The bacterial chemotaxis protein CheW poses a familiar chemical problem: its site mixes greasy side chains on strands with loops and a helical end that carry polar and acidic groups. A binder has to cover the nonpolar surface without stranding those groups away from water.

The target sequence: MAKLDQQQNNLSRIEGKYLMFSLNGEEYGIGILKVKEIIGIMPVTTIPQTPDFVKGVFNLRGKVIPVIDLKVCFGMPSGDYNDRTAIIVTELKTETQLHTMGMVVDSVSEVKPIKAGEIGAPPAFGVSVAVGCILGMAKSDGKVRILLNIDKVLKNEETASLDQAA

The starting design, a helical minibinder of 88 residues: SSSSSSSKKKAALRFLFFMAFLLIIEYGLTEEEVDELIDKHKDAFRKYLNKKLDEDIDEDDIEEIIKKFKKYAKWILKVIEKVKEQQQ

The two are predicted to dock like this:
């Protein structure tokens, strides 16, 4: 009884509206409240001596916005950009502050409400995305989507960079 | 071993440089403010690296890292200025 109530409370915390997007044919979602806007891919100014997942910066209406490539962040093969390639401009919360950041994805599809009953446990293994970045898996409309906690991406990248160097 | 330790230092520095870059952008820090923050927080900087590398970074190494970090930060500030000018 208490465990079921706690599971329902946890699932209700992650239900809501998600922006769905694609990385290498797999579908992912991030909470719509994290999204400031979506723009098509554009040239960015590269920044040397940053990790490979950092693509650079661009000017968005007078504000300098850093851009990261989510496929590189998750250790996925990254290819050439095309007409569907998009930048999702988000606000990420770390332990200390908010960061505005663009995230390159293969394509953006829709905003979809996800109900608690559609959410299952995160996968134990067999996915490219680090488990610490996964809120859960949503099954809806015959599709399976990985719901991401985008606030964890930079922390996960710090650990992965050190492990790769070792 | 020493090669592995050197590679770990480079990876940690690249990530730290990116996090500093995020702070510079978000708070609009000036060159003087960046220099002051680096000097004021040298011990915190050393503790961070010691923790991430699981070793005790000696004083000469930390001074060298700080020099590189300040040079990088000055370069980043110039890049930010140029990018802001592109929307005139």
């Amino acid at each position: 009884m208490a465990k079921l109530d706690q599971q329902q409370n946890n699932l209700s915390r992650i239900e809501g509206k998600y922006l769905m997007f694609s990385l290498n044919g797999e579908e992912y979602g991030i909470g719509i409240l994290k999204v400031k806007e979506i723009i098509g891919i554009m040239p960015v100014t590269t920044i040397p001596q940053t990790p490979d997942f950092v693509k650079g910066v661009f000017n968005l209406r007078g504000k300098v916005i850093p851009v990261i490539d989510l496929k590189v962040c998750f250790g996925m093969p990254s290819g050439d950009y095309n007409d569907r390639t998009a930048i999702i401009v988000t606000e990420l919360k770390t332990e200390t502050q908010l960061h505005t950041m663009g995230m390159v994805v293969d394509s953006v599809s829709e905003v979809k409400p996800i109900k608690a009953g559609e959410i299952g446990a995160p996968p134990a293994f067999g996915v490219s995305v680090a488990v610490g970045c996964i809120l859960g898996m949503a099954k809806s409309d015959g599709k399976v989507r990985i719901l991401l906690n985008i606030d964890k991406v930079l922390k996960n990248e710090e650990t992965a960079s050190l492990d790769q160097a070792a | 071993s020493s090669s592995s330790s050197s590679s770990k230092k480079k990876a940690a520095l690249r990530f730290l440089f990116f996090m500093a870059f995020l702070l510079i952008i978000e708070y609009g820090l000036t060159e003087e403010e960046v220099d002051e923050l680096i000097d004021k927080h040298k011990d915190a900087f050393r503790k961070y690296l010691n923790k991430k590398l699981d070793e005790d970074i000696d004083e000469d190494d930390i001074e060298e890292i700080i020099k590189k970090f300040k040079k990088y930060a000055k370069w980043i500030l110039k890049v930010i200025e140029k990018v802001k000018e592109q929307q005139q």

All structures and outcomes here are computed, so every verdict on binding is a prediction rather than a measurement. Each variant is built on the running best and compared with it. Changed residues always belong to the binder, and the partners they touch belong to CheW.

Problem: On the binder's first helix, F15 rests against target P51, F53, E157 and E158, while L22 covers P66, H99 and M101. What do F15L and L22I do?

Solution: Predicted affinity falls sharply, and the binder cannot be placed reliably. Losing an aromatic ring, moving a branch toward the backbone, or both may spoil the fit.

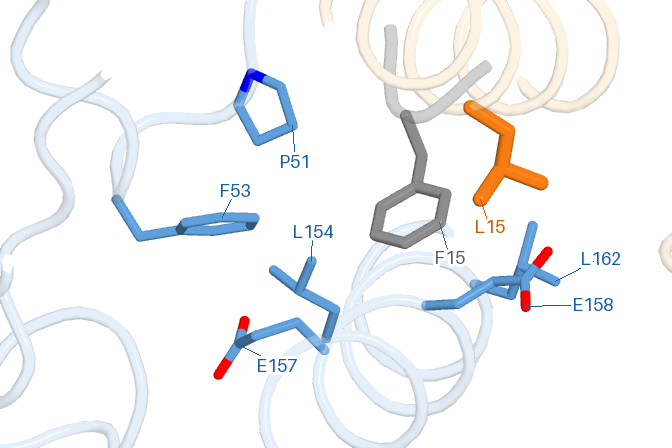
F15L, overlaid on the earlier pose near target P51, F53 and E158, with the old side chain gray, the new one orange and the target's residues blue. These views use one predicted model apiece and draw its polar contacts as dashes; the text follows the consensus of the predictions, so the two can differ.

Problem: Binder R14 lies along target Q49 to P51, hydrogen-bonds to the T50 backbone and forms a salt bridge with D52. L22 covers P66, H99 and M101, and I80 grazes V64. How do R14E, L22V and I80V fare?

Solution: The variant scores below the start, with no trustworthy pose. Glutamate might repel target D52, and the smaller valines might leave gaps.

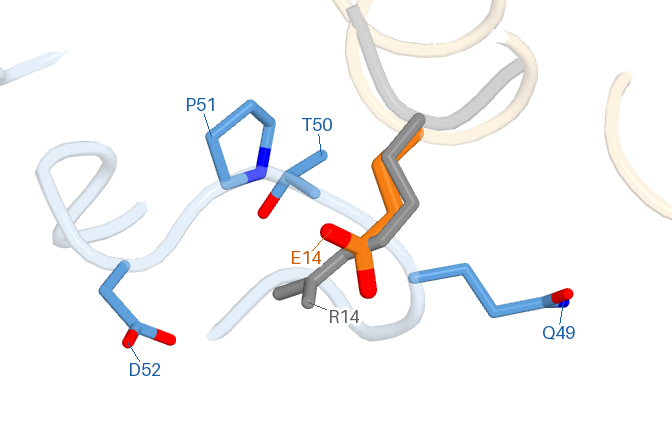
R14E beside target Q49, T50, P51 and D52.

Problem: H41, on the binder's second helix, has no lasting contact with CheW. What follows from H41N?

Solution: The prediction hardly moves, and the change is not kept. Asparagine also stays clear of the target.

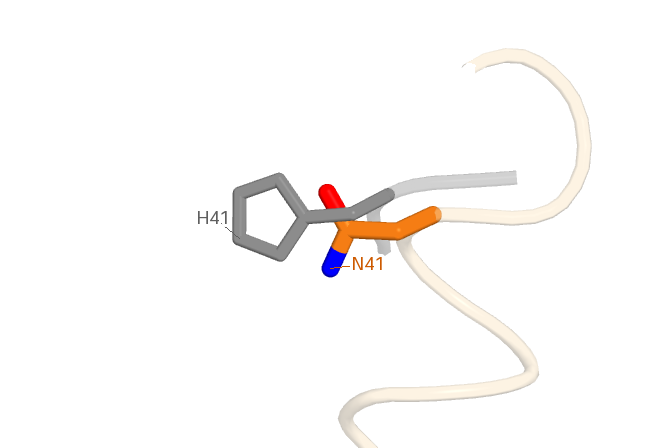
H41N, with no target residue near enough to draw.

Problem: Binder I25 sits against target V64, while A11 skims S161 and A165 and Y27 skims Q97. What about A11Q, I25R and Y27S?

Solution: They come out about level, so the start stays. R25 touches P66 and hydrogen-bonds to the backbones of V64 and T100, Q11 remains peripheral, and S27 has no steady partner. The cost of burying a charge may cancel the new bonds.

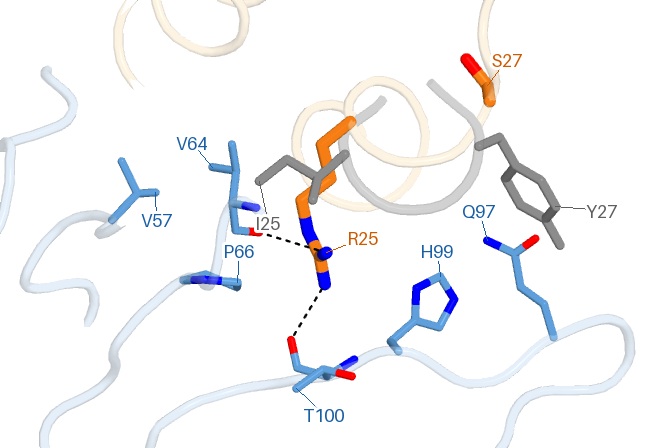
I25R and Y27S near target V64, P66, Q97 and T100.

Problem: Binder F17 leans on target Q49, I25 meets V64, and Q87, in the tail, brushes N59 and G62. Where do F17Y, I25Y and Q87H lead?

Solution: The calculation strongly disfavors them and gives no dependable pose. A rigid ring at position 25 could crowd the target's strands, but no single change can be blamed.

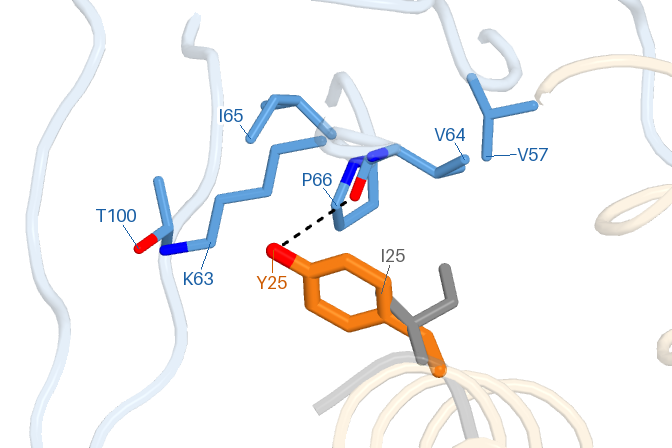
I25Y among target V57, V64, P66 and T100.

Problem: Binder L23 just reaches target Q97, and W75, on the third helix, lies against P48. What happens with L23K and W75R?

Solution: Predicted affinity rises, making this the running best. R75 keeps the P48 contact and hydrogen-bonds to Q49, while K23 grazes T96. Binder Y72 and I76 also settle against P48, and I25 against P66. Long polar side chains plausibly suit these edges, though either change could be responsible.

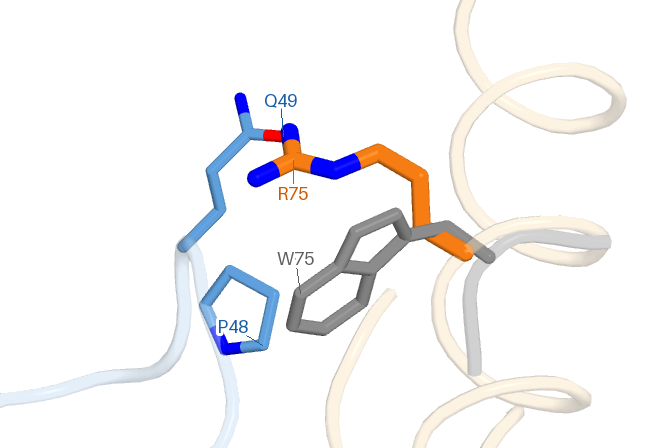
W75R beside target P48 and Q49.

Problem: Binder V83 nestles among target T45, V57, F58, N59 and V64, and its backbone hydrogen-bonds to N59. What does V83S do?

Solution: It comes out behind in the prediction. Serine only skims F58 and N59, and neighboring binder K84 also loses its backbone bond to N59. Valine's nonpolar bulk probably holds this helix end in position for those bonds.

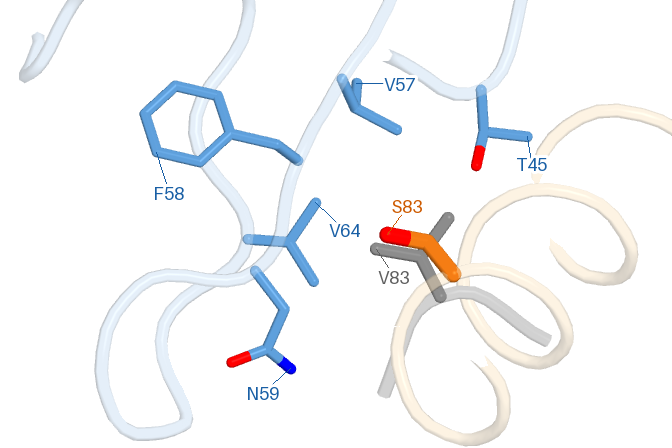
V83S amid target T45, V57, F58, N59 and V64.

Problem: Binder L22 touches target P66, H99 and M101, whereas L16 and Q87 have no stable partners. How do L16A, L22I and Q87Y compare?

Solution: The variant scores below the running best. Y87 reaches N59, but I22 retains only H99. All three variants replacing L22 have fallen behind, suggesting that leucine's shape matters, although none changes it alone.

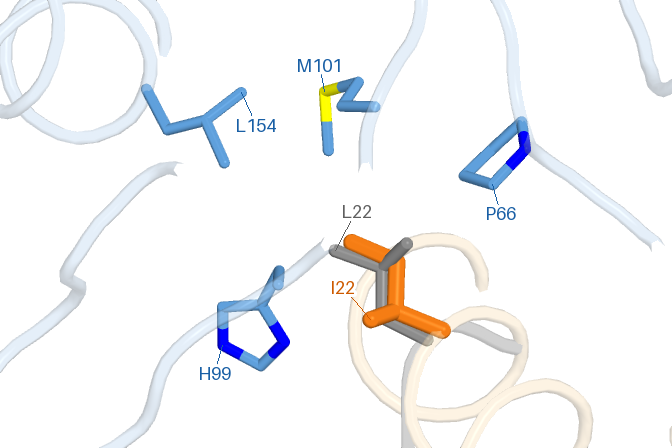
L22I near target P66, H99, M101 and L154.

Problem: Binder H41 still makes no steady contact with CheW. What does H41N do alongside K23 and R75?

Solution: The result is essentially a tie, and the change is left out. N41 finds no partner, and binder R75 slips off target P48 at no evident cost.

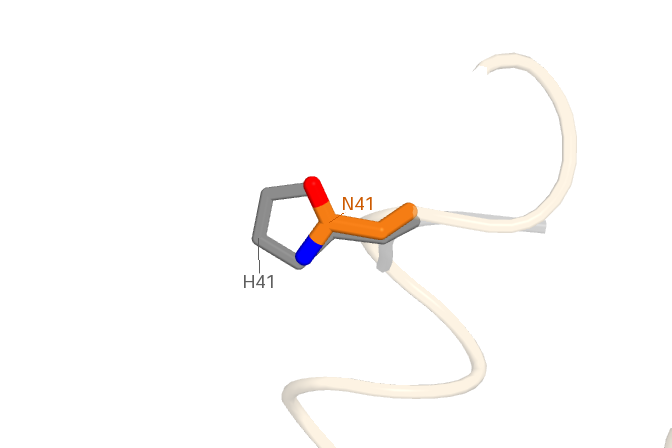
H41N, with no target residue within drawing range.

Problem: Binder K8 rests on target A166, and A11 lightly touches S161, L162 and A165. What comes of K8Y and A11L?

Solution: Predicted affinity falls. Y8 gives up A166 for a glancing contact with L162, L11 merely brushes S161, and binder Y48 loses its packing against E158. The added bulk apparently finds no pocket.

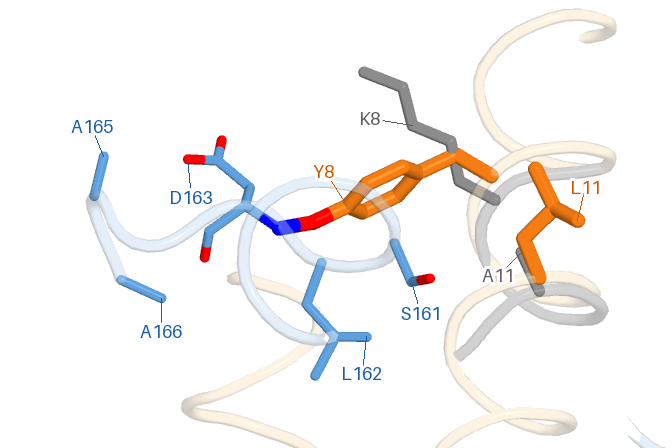
K8Y and A11L near target S161, L162, A165 and A166.

Problem: The ring of binder F17 lies against target Q49. How does F17N fare?

Solution: It is favored by the calculation and joins the running best. N17 hydrogen-bonds to the Q49 backbone, so a small amide seems to match this polar loop edge better than a ring.

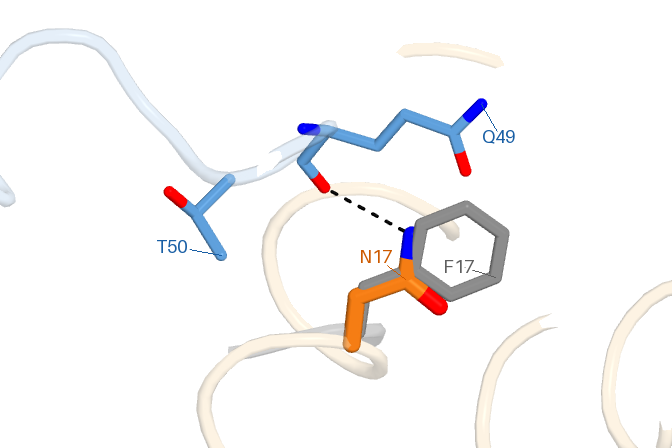
F17N beside target Q49 and T50.

Problem: Binder S7 touches target A165, and F18 is surrounded by T50, F53, V54, P66, I68 and M101. What is the effect of S7K and F18V?

Solution: The variant scores far below the running best. K7 still touches A165, but V18 reaches only T50, P51 and V54. Although binder F21 picks up nearby contacts, an underfilled hydrophobic pocket is the likeliest cause.

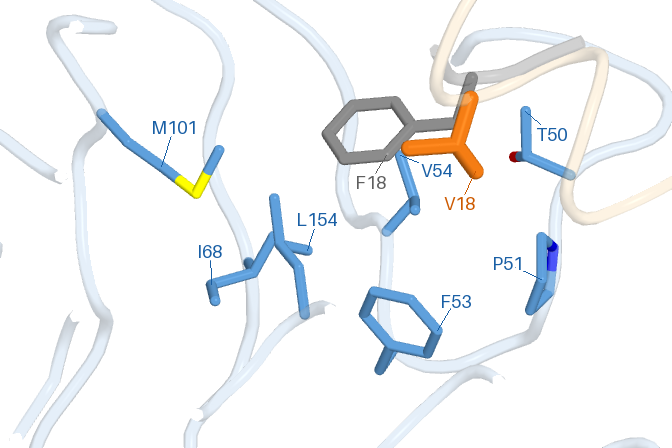
F18V among target F53, V54, I68 and M101.

Problem: Binder A12 grazes target L162, and Y27 grazes Q97. What do A12K and Y27E bring?

Solution: Predicted affinity holds about steady, and neither is kept. K12 settles against L162 as binder K52 leaves it, perhaps an even trade, while E27 remains marginal.

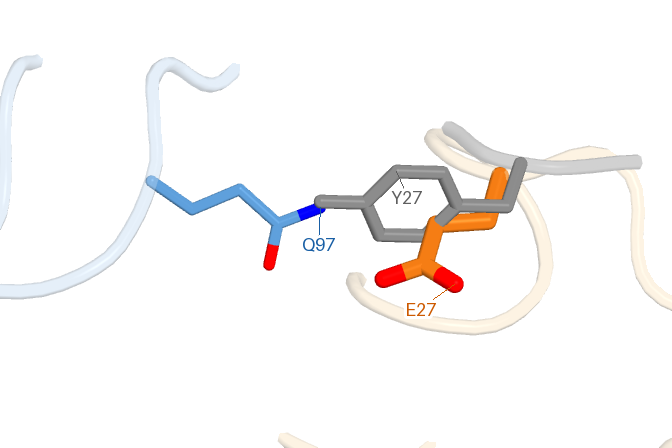
Y27E beside target Q97.

Problem: Binder F21 covers target I47 and V57, and I25 covers V64 and P66. How do F21W and I25S turn out?

Solution: They finish behind in the prediction. W21 adds P66 to its contacts, but S25 loses it and scarcely reaches V64. The larger ring may not make up for the missing isoleucine.

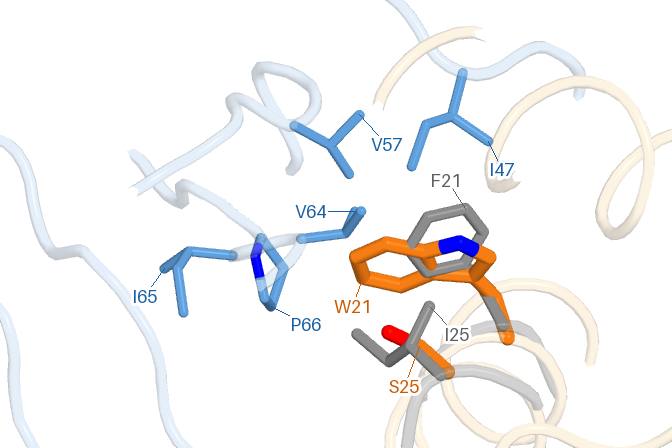
F21W and I25S near target I47, V57, V64 and P66.

Problem: Binder R14 runs along target Q49 to P51, bonding to T50 and D52. F21 meets I47 and V57, and H41 has no partner. What about R14K, F21M and H41N?

Solution: This variant comes out ahead in the prediction, and all three changes carry forward. K14 keeps the packing without either polar bond, M21 keeps both partners, and N41 stays uninvolved. Elsewhere, binder F18 trades T50 and P66 for L154, Y27 hydrogen-bonds to Q97, and I76 regains I47. Flexible methionine may let the helices resettle, but the contacts offer no clear explanation.

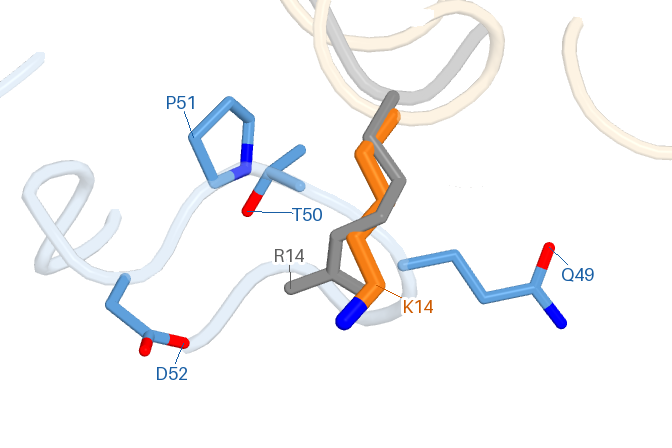
R14K beside target Q49, T50, P51 and D52.

Problem: In the binder's tail, Q87 has no consistent contact. What does Q87Y do alone?

Solution: It scores about even and is not retained. Y87 lies against target N59 and G62, but pinning down a mobile tail may cost as much as it gains.

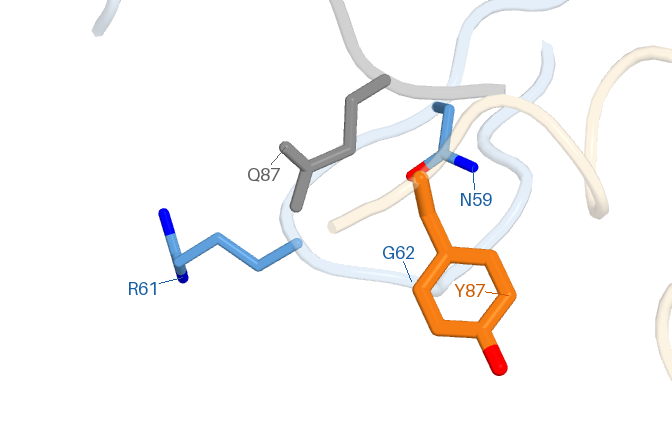
Q87Y near target N59, R61 and G62.

Problem: K52, on the binder's second helix, touches target L162 and forms a salt bridge with E158. What follows from K52Q?

Solution: The calculation shows little preference, so lysine stays. Q52 keeps only L162, suggesting that the salt bridge adds little, as is common where water competes.

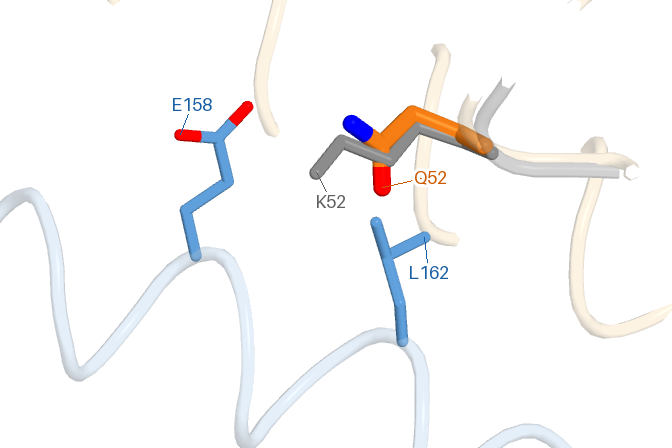
K52Q beside target E158 and L162.

The overall best carries R14K, F17N, F21M, L23K, H41N and W75R. It scores far above the start, with a confidently predicted interface.

Its sequence: SSSSSSSKKKAALKFLNFMAMLKIIEYGLTEEEVDELIDKNKDAFRKYLNKKLDEDIDEDDIEEIIKKFKKYAKRILKVIEKVKEQQQ

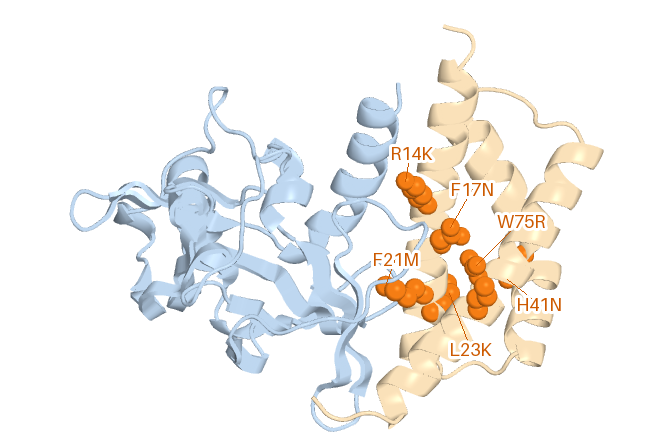
The final complex, with CheW pale blue, the binder pale orange and side chains that differ from the start as orange spheres.

The predictions favor a binder with a closely fitted nonpolar center. That means valine at 83 against target V57, F58 and V64, and probably phenylalanines at 15 and 18 around target F53 and leucine at 22 against P66 and M101, though those three are only changed in combination. Methionine at 21 and isoleucine at 25 complete the patch.

At the rim, the calculation prefers polar side chains: asparagine at 17 to bond with the target's Q49 backbone and, as a pair, lysine at 23 and arginine at 75. Position 14 accepts lysine or arginine, and neither its salt bridge nor the one at 52 appears essential. The predictions argue against shrinking the central side chains and, more tentatively, against placing an acid near target D52 or adding bulk at binder positions 8 and 11.